# Nanobody variants against a glutaredoxin

The target is a glutaredoxin from Sphingomonadaceae.

Target sequence: MASAYRARGSAAAPIVIYGSRWCGITMMVRRHLDRAGIPYRFVDWEAHPEVRSELEWLAGGRLASPTIKLGGQVLVQPSMRELEWALARVGYR

Starting nanobody, numbered sequentially along the chain: QVQLVESGGGLVQAGGSLRLSCAASGFTGSINVMAWFRRAPGKEREFVAAIFWSGGSTYYADSVKGRFTISRDHAKNTVSLQMNSLRPEDTAVYYCAALVILRFTGRGIISKEYWGQGTRVTVSA

Backbone model:
């Protein structure tokens, strides 16, 4: 039943990216993770307006693309260096 | 280290009220925001309400607006949820959550997410 991703025993909390698919920063983060082979879920808030309340909780009271949940960390509009710092803390390369 | 301890759950009749509390301790950073979530049997966890520590702004899920009130006590690092006009649909385990600041950045904040163990609320018809 498990997807190949889950069937391979990864117990790490998934990376979730909330944002607009048309945001430049969001595109850069997604491209970076794709090239590094790091799995994530992308939640496009324009397609999923029901997530607004949860997103505002994560982003400090505003809608900010991207807002990323990563290994218990919450990153709001990170630079690429900040993204790398957070990835290293949870063991991704 | 960081602990979130919920209290105030219980059994109540529909139309009644309960007040939940959550005390936060053991953190070395500053609280950014505290929130309540709930999980009903067989359902995914859902957002209920949040309060931002610095400015005190509040946010509520549509399903609880007008019935629930979130508040904070800075001196005790406590968040509370006053739940009025309770309905059977409010039956759930209620979880306290906090975002604690790890790092200020030039544009944003990196936070760490903490969760309590939950307190059960049962609303009988």

Every structure here is predicted, and every statement about binding comes from computing on those structures rather than from measurement.

## 1. What does E113D do in CDR3?

E113D is predicted to impair binding. In the starting design, E113 forms a salt bridge with target K69 and a backbone hydrogen bond with target G72. Aspartate holds the same charge closer to the main chain, where it may fit poorly, but the variant has no reliable modelled pose to check this against. The starting design remains the current lead.

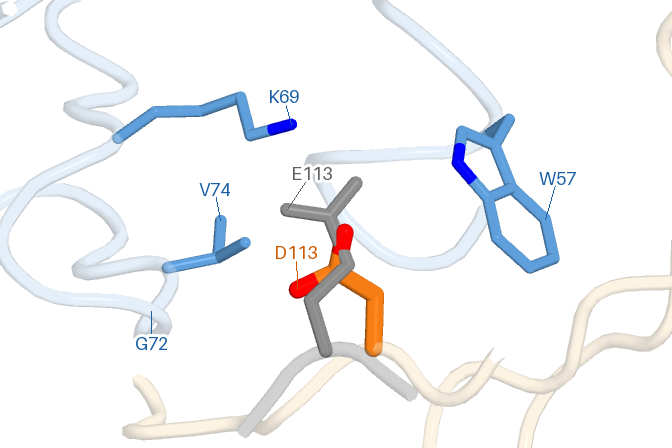
E113D, with the old side chain gray, the new one orange, and target W57, K69, G72 and V74 blue. In every panel, a dashed line is a polar contact in that particular model; some don't hold up in repeat predictions, and the text doesn't count them.

## 2. How does R103G affect binding?

This CDR3 replacement is expected to reduce affinity and is dropped. R103 only grazes target W85, which hardly explains the result, and the variant cannot be placed with confidence. Glycine may make the loop too flexible.

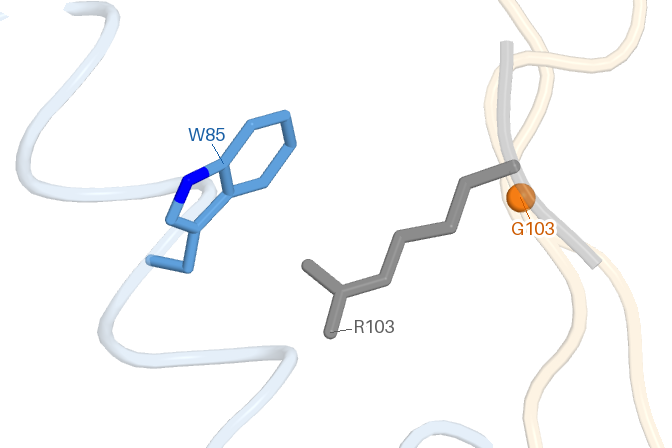
R103G beside target W85.

## 3. What happens when R103I and I110S are combined?

Together these CDR3 replacements are predicted to impair binding, so neither is kept. R103 has little contact, whereas I110 rests against target L75, E82 and W85. A small polar serine would probably cover that patch poorly, though the new pose is uncertain and either replacement could be responsible.

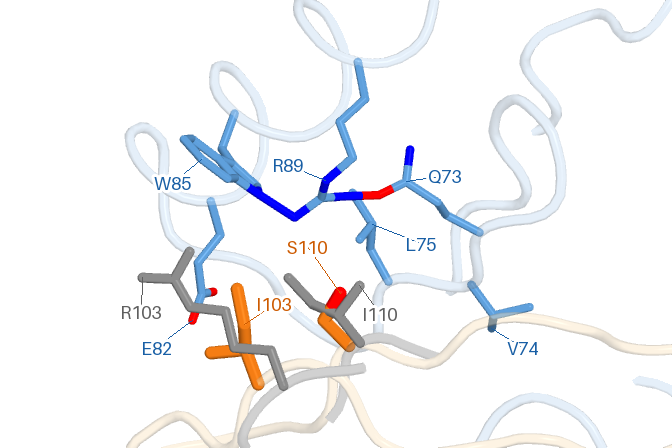
I110S and R103I with target L75, E82, W85 and R89.

## 4. What comes of L102I with G106F?

Predicted affinity is about the same, and the current lead stands. In CDR3, L102 brushes target Q73 and R89, while I102 settles against target W85. Position 106 scarcely reaches target E82 even with a phenyl ring. Binder F37 and E113 gain packing on target E54 and V74, respectively, without evident benefit.

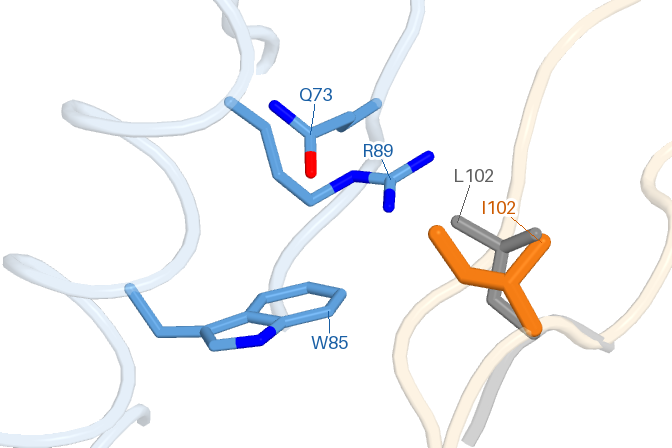
L102I among target Q73, W85 and R89.

## 5. How does the nanobody respond to L99V?

L99V is expected to reduce affinity and is set aside. From CDR3, L99 lies against W57 and L58 on a target helix. Valine is one carbon smaller and may not reach far enough to cover this hydrophobic surface, although the model offers no dependable pose for it.

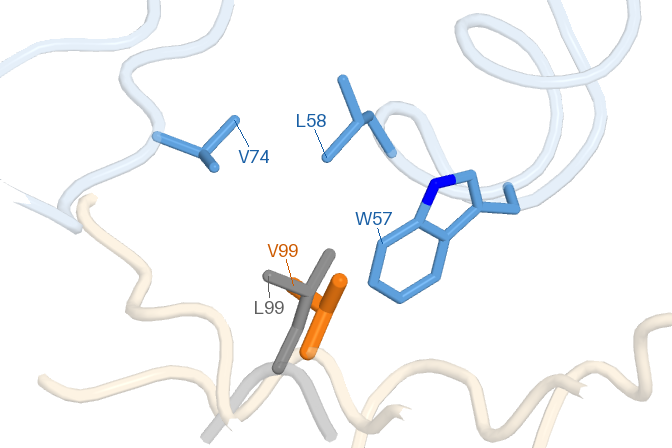
L99V with target W57, L58 and V74.

## 6. What do G108S and E113L do together?

The pair is predicted to improve binding, and this variant becomes the current lead. G108 hardly meets target V76, but S108 offers a hydroxyl that hydrogen-bonds to target E82. Further along CDR3, L113 gives up the salt bridge to target K69, packs against target W57 and keeps the backbone bond to target G72.

Binder L99 also reaches target V74, and binder R103 forms a salt bridge with target E82 as binder T105 loses its packing there. Covering the tryptophan and adding a hydrogen bond could both help, and their contributions cannot be separated.

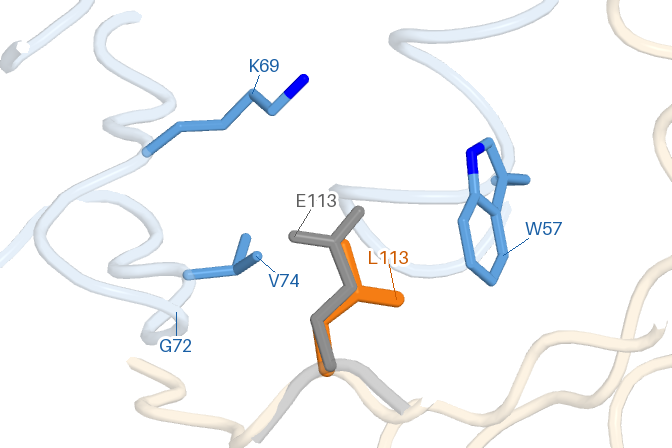
E113L with target W57, K69, G72 and V74.

## 7. What is the effect of L99I plus I109L?

These CDR3 replacements are expected to leave affinity much as it is, and they are not adopted. I99 still contacts target W57 but loses target L58 and V74. L109 keeps the backbone bond to target V76 and adds packing there.

New hydrogen bonds form to target R62, Q77 and P78, while binder Y59 lets go of target G61 and binder I110 of target W85. The gains and losses may cancel.

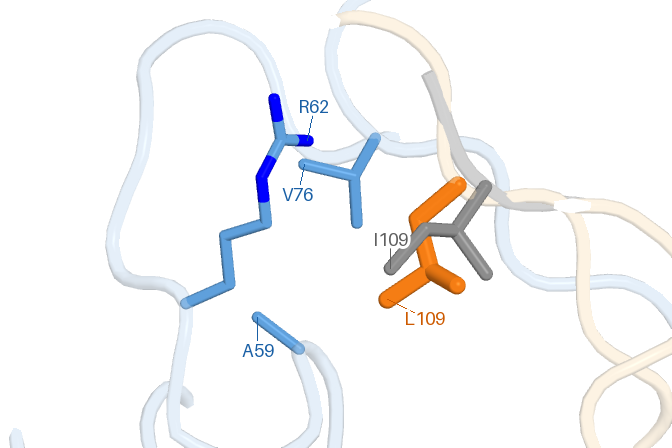
I109L near target A59, R62 and V76.

## 8. How does T105K with S111V fare?

This combination is predicted to impair binding severely and is discarded. In the current lead's CDR3, T105 only skims target E82, while S111 pairs its backbone with V74 on a target strand. A branched valine might disturb that pairing, or lysine might shift the loop. With no trustworthy pose, the cause stays open.

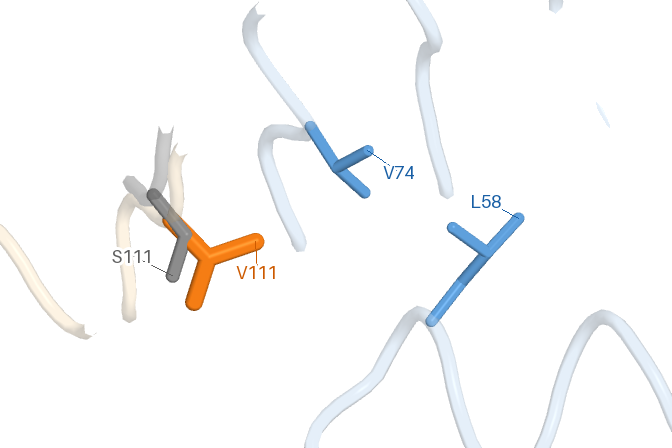
S111V beside target L58 and V74.

## 9. What follows from R107Q and I110G?

The two are expected to reduce affinity sharply, leaving the current lead in place. In CDR3, R107 lightly touches target R62, V76 and Q77, whereas I110 covers target L75, E82 and W85. Glycine removes that side chain altogether, and no clear pose emerges. Together with variant 3, this suggests that position 110 needs hydrophobic bulk, though neither variant changes it alone.

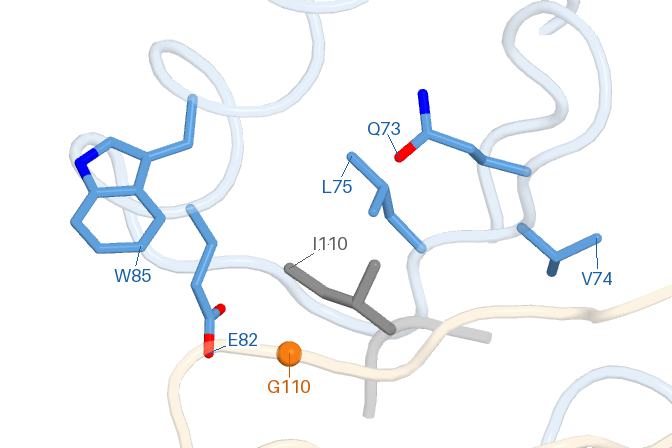
I110G with target L75, E82 and W85.

## 10. What does S111Y change?

S111Y has little effect on predicted binding and is not carried forward. Tyrosine preserves this CDR3 position's backbone bond to target V74 and lays its ring against target V74 and V76. Meanwhile, binder Y59 loses its contacts with target G61, possibly offsetting the gain. There appears to be room for a large side chain at 111.

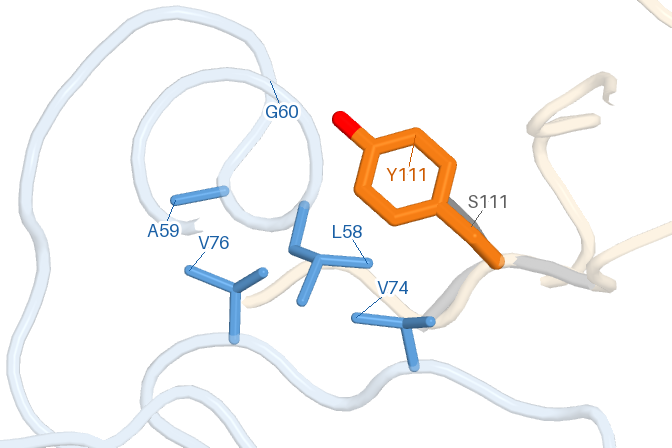
S111Y with target L58, A59, G60, V74 and V76.

## 11. How does Y59M play out in CDR2?

Affinity is expected to hold roughly steady, so the current lead keeps Y59. The tyrosine touches target G61 and hydrogen-bonds to its backbone, whereas methionine lies along target S53, E56 and W57. Binder R103 also exchanges its salt bridge with target E82 for packing on target W85. One set of contacts seems to substitute for the other.

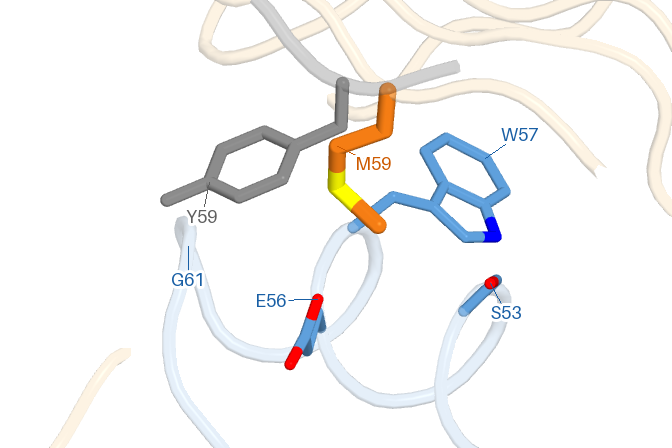
Y59M with target S53, E56, W57 and G61.

## 12. What does F52N mean for affinity?

F52N is expected to enhance affinity and joins the current lead. In CDR2, F52 rests on the target loop at G60 and G61, while N52 hydrogen-bonds to the backbone of target G60. Glycines leave their main chain accessible, so a small polar partner may suit them better than an aromatic ring. Elsewhere, binder R107 gains contact with target I25, and binder R103 loses its salt bridge to target E82.

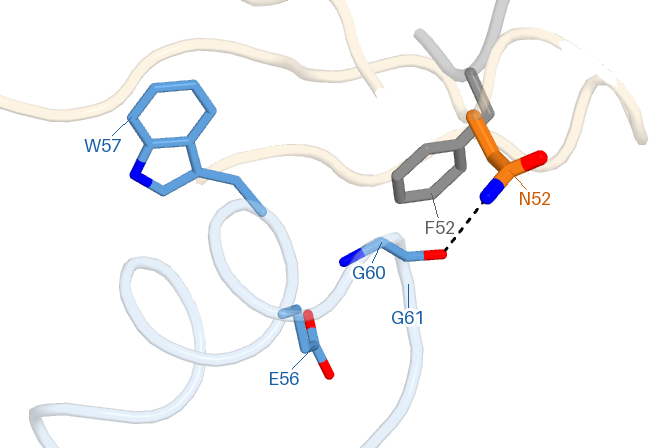
F52N with target E56, W57, G60 and G61.

## 13. Where do S108N and S111M take the design?

These CDR3 replacements are predicted to impair binding greatly, and both are dropped. N108 still touches target E82, but its hydrogen bond goes to the backbone of target Q77 instead. M111 retains the backbone pairing with target V74 and adds packing there.

Binder L102 loses target W85, and binder R107 loses target I25 and R62. The loop may be seated less well overall, but neither replacement can be singled out.

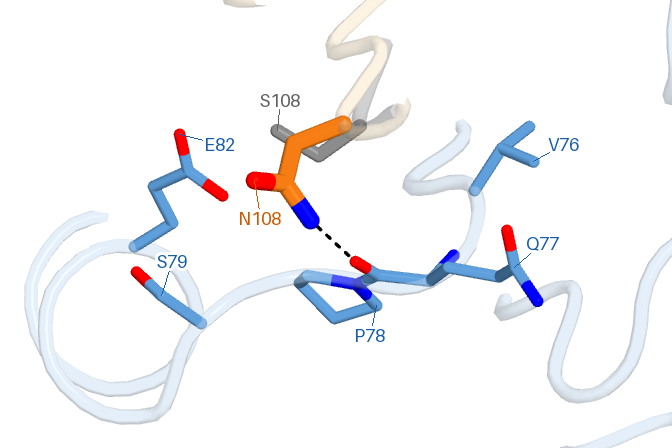
S108N with target V76, Q77, P78, S79 and E82.

## 14. What happens with I109R?

I109R is expected to reduce affinity, so isoleucine stays. The arginine maintains CDR3's backbone bond to target V76, packs against that residue and hydrogen-bonds to the backbone of target A59. However, it also brings a positive charge close to target R62, and binder R107 loses target I25. Repulsion in this particular arrangement may outweigh the added contacts.

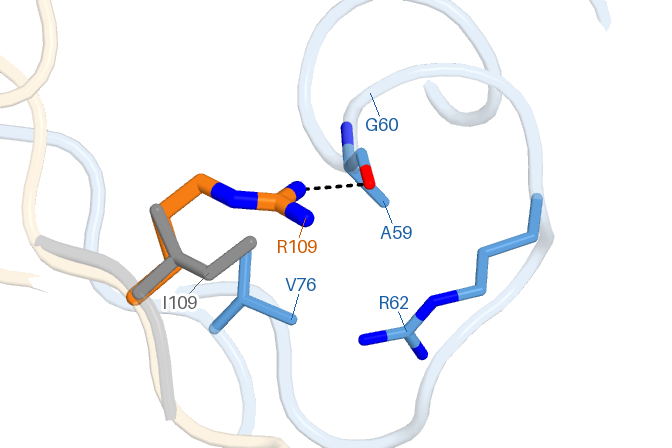
I109R with target A59, G60, R62 and V76.

## 15. How do L102Y and I109F act together?

They are predicted to impair binding by a wide margin, and the current lead is unchanged. L102 sits against target W85, but Y102 finds no stable partner. F109 keeps the backbone bond to target V76 and packs against target A59 and V76, while binder R107 loses target I25, R62 and Q77. Either ring, or both, may push CDR3 out of position.

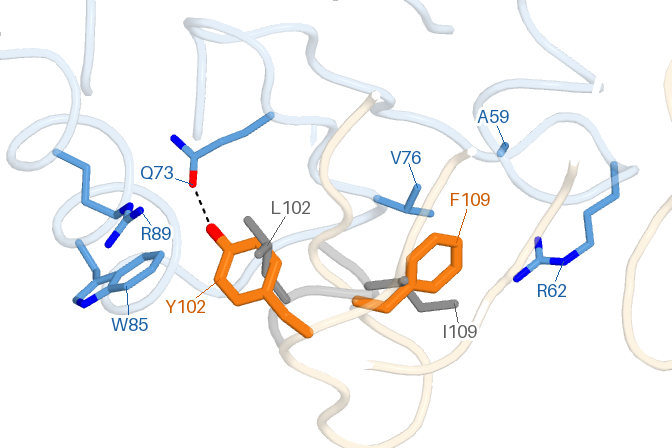
I109F and L102Y with target A59, R62, V76 and W85.

## 16. What results from L113V?

Predicted binding is essentially unchanged, and L113 is retained. Both side chains contact target W57, and the backbone bond to target G72 persists. This CDR3 position seems to accept a smaller hydrophobic residue more readily than position 99 does.

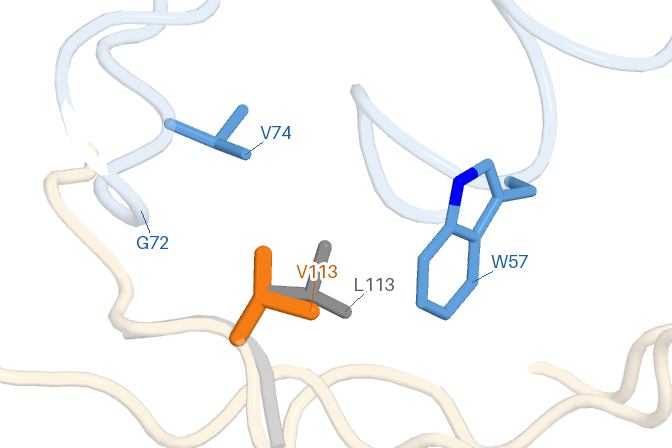
L113V with target W57, G72 and V74.

## 17. What does V33S do in CDR1?

V33S is expected to enhance affinity substantially, making this variant the current lead. V33 lies against target W57 and G60. Serine stays against the tryptophan and adds a hydrogen bond to it, plausibly satisfying a polar group on a residue otherwise held by packing.

Binder Y59 now reaches target W57 too, binder I109 meets target A59, and binder R103 regains its salt bridge to target E82. These shifts may contribute, even though binder N52 loses its bond to target G60, and binder L99 and L102 lose target V74 and W85, respectively.

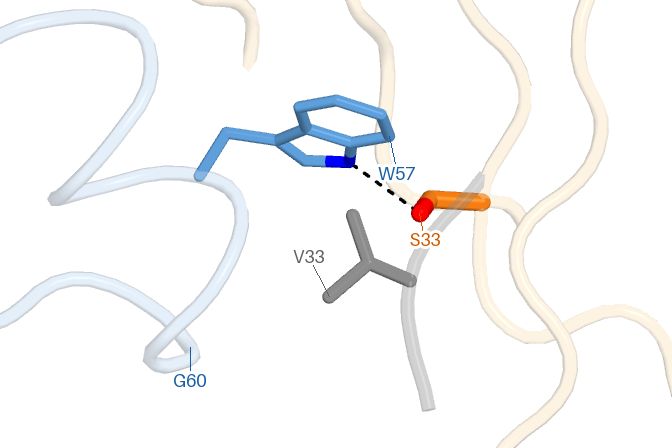
V33S beside target W57 and G60.

## 18. How does I109R behave with S33 in place?

This time I109R is expected to leave affinity about level, and it is not kept. Arginine preserves the packing and backbone bond at target V76 but loses isoleucine's contact with target A59. It shows no close approach to target R62, which may explain the difference from variant 14. A replacement's effect can depend on the rest of the binder.

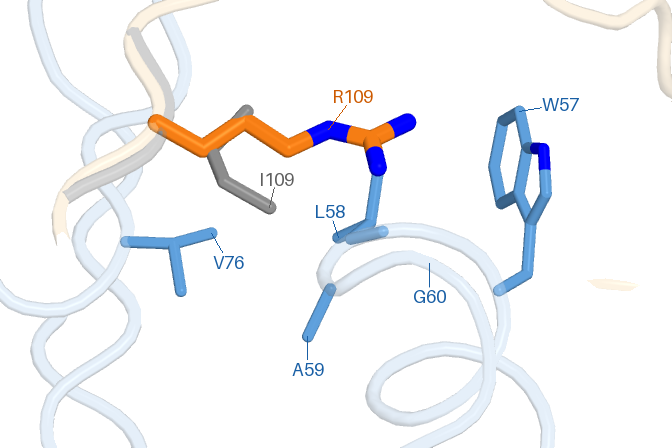
I109R with target W57, L58, A59, G60 and V76.

## 19. What is the effect of R107Y?

R107Y is predicted neither to improve nor to impair binding appreciably, so R107 stays. Tyrosine keeps the hydrogen bond from CDR3's backbone to target R62, packs against target I25 and Q77, and hydrogen-bonds to the latter. The contacts do not explain why these additions bring no advantage.

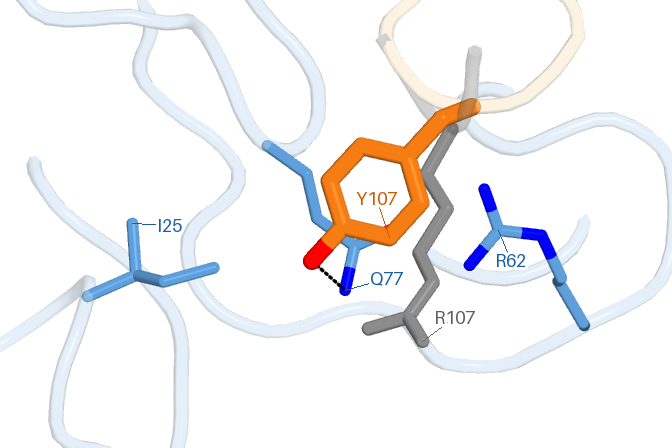
R107Y with target I25, R62 and Q77.

## What does this target want from a binder?

The best design overall is variant 17, which carries V33S, F52N, G108S and E113L. Its interface is modelled with confidence, and the replacements together are expected to enhance affinity greatly over the start.

Final sequence: QVQLVESGGGLVQAGGSLRLSCAASGFTGSINSMAWFRRAPGKEREFVAAINWSGGSTYYADSVKGRFTISRDHAKNTVSLQMNSLRPEDTAVYYCAALVILRFTGRSIISKLYWGQGTRVTVSA

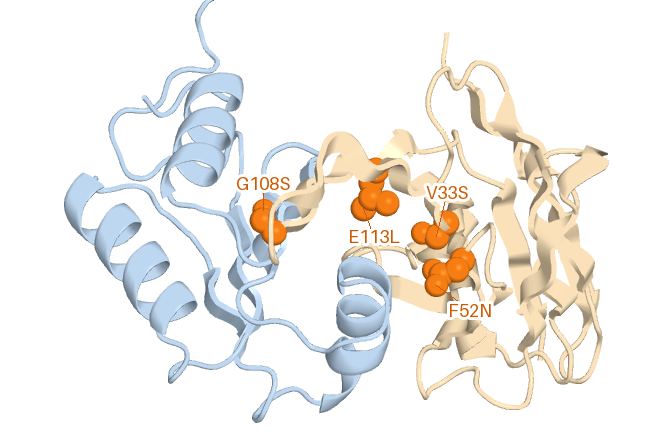
The final complex, with the target pale blue, the binder pale orange and the side chains that differ from the start as orange spheres.

The predictions favor a binder that surrounds target W57. Binder A35, F37, F47, A50, Y59, L99 and L113 supply the packing, and a small polar serine at 33 adds a hydrogen bond. Position 113 takes leucine or valine, while 99 appears to need more reach than valine offers. At 52, near the target's glycine loop, asparagine is favored over phenylalanine, although its hydrogen bond is absent from the final model.

They also favor a CDR3 whose backbone at 109, 111 and 113 pairs with target V76, V74 and G72. Alongside it, hydrophobic I110 covers target L75 and E82, and that glutamate is met by the hydroxyl of binder S108 and the positive charge of binder R103.

The predictions argue against E113D, R103G and L99V, and against a positive charge at 109 when it lies near target R62. Shrinking I110 is suspect, though seen only alongside other replacements, and T105K with S111V, S108N with S111M, and L102Y with I109F are strongly disfavored as pairs. Extra contacts from larger side chains do not by themselves raise predicted affinity.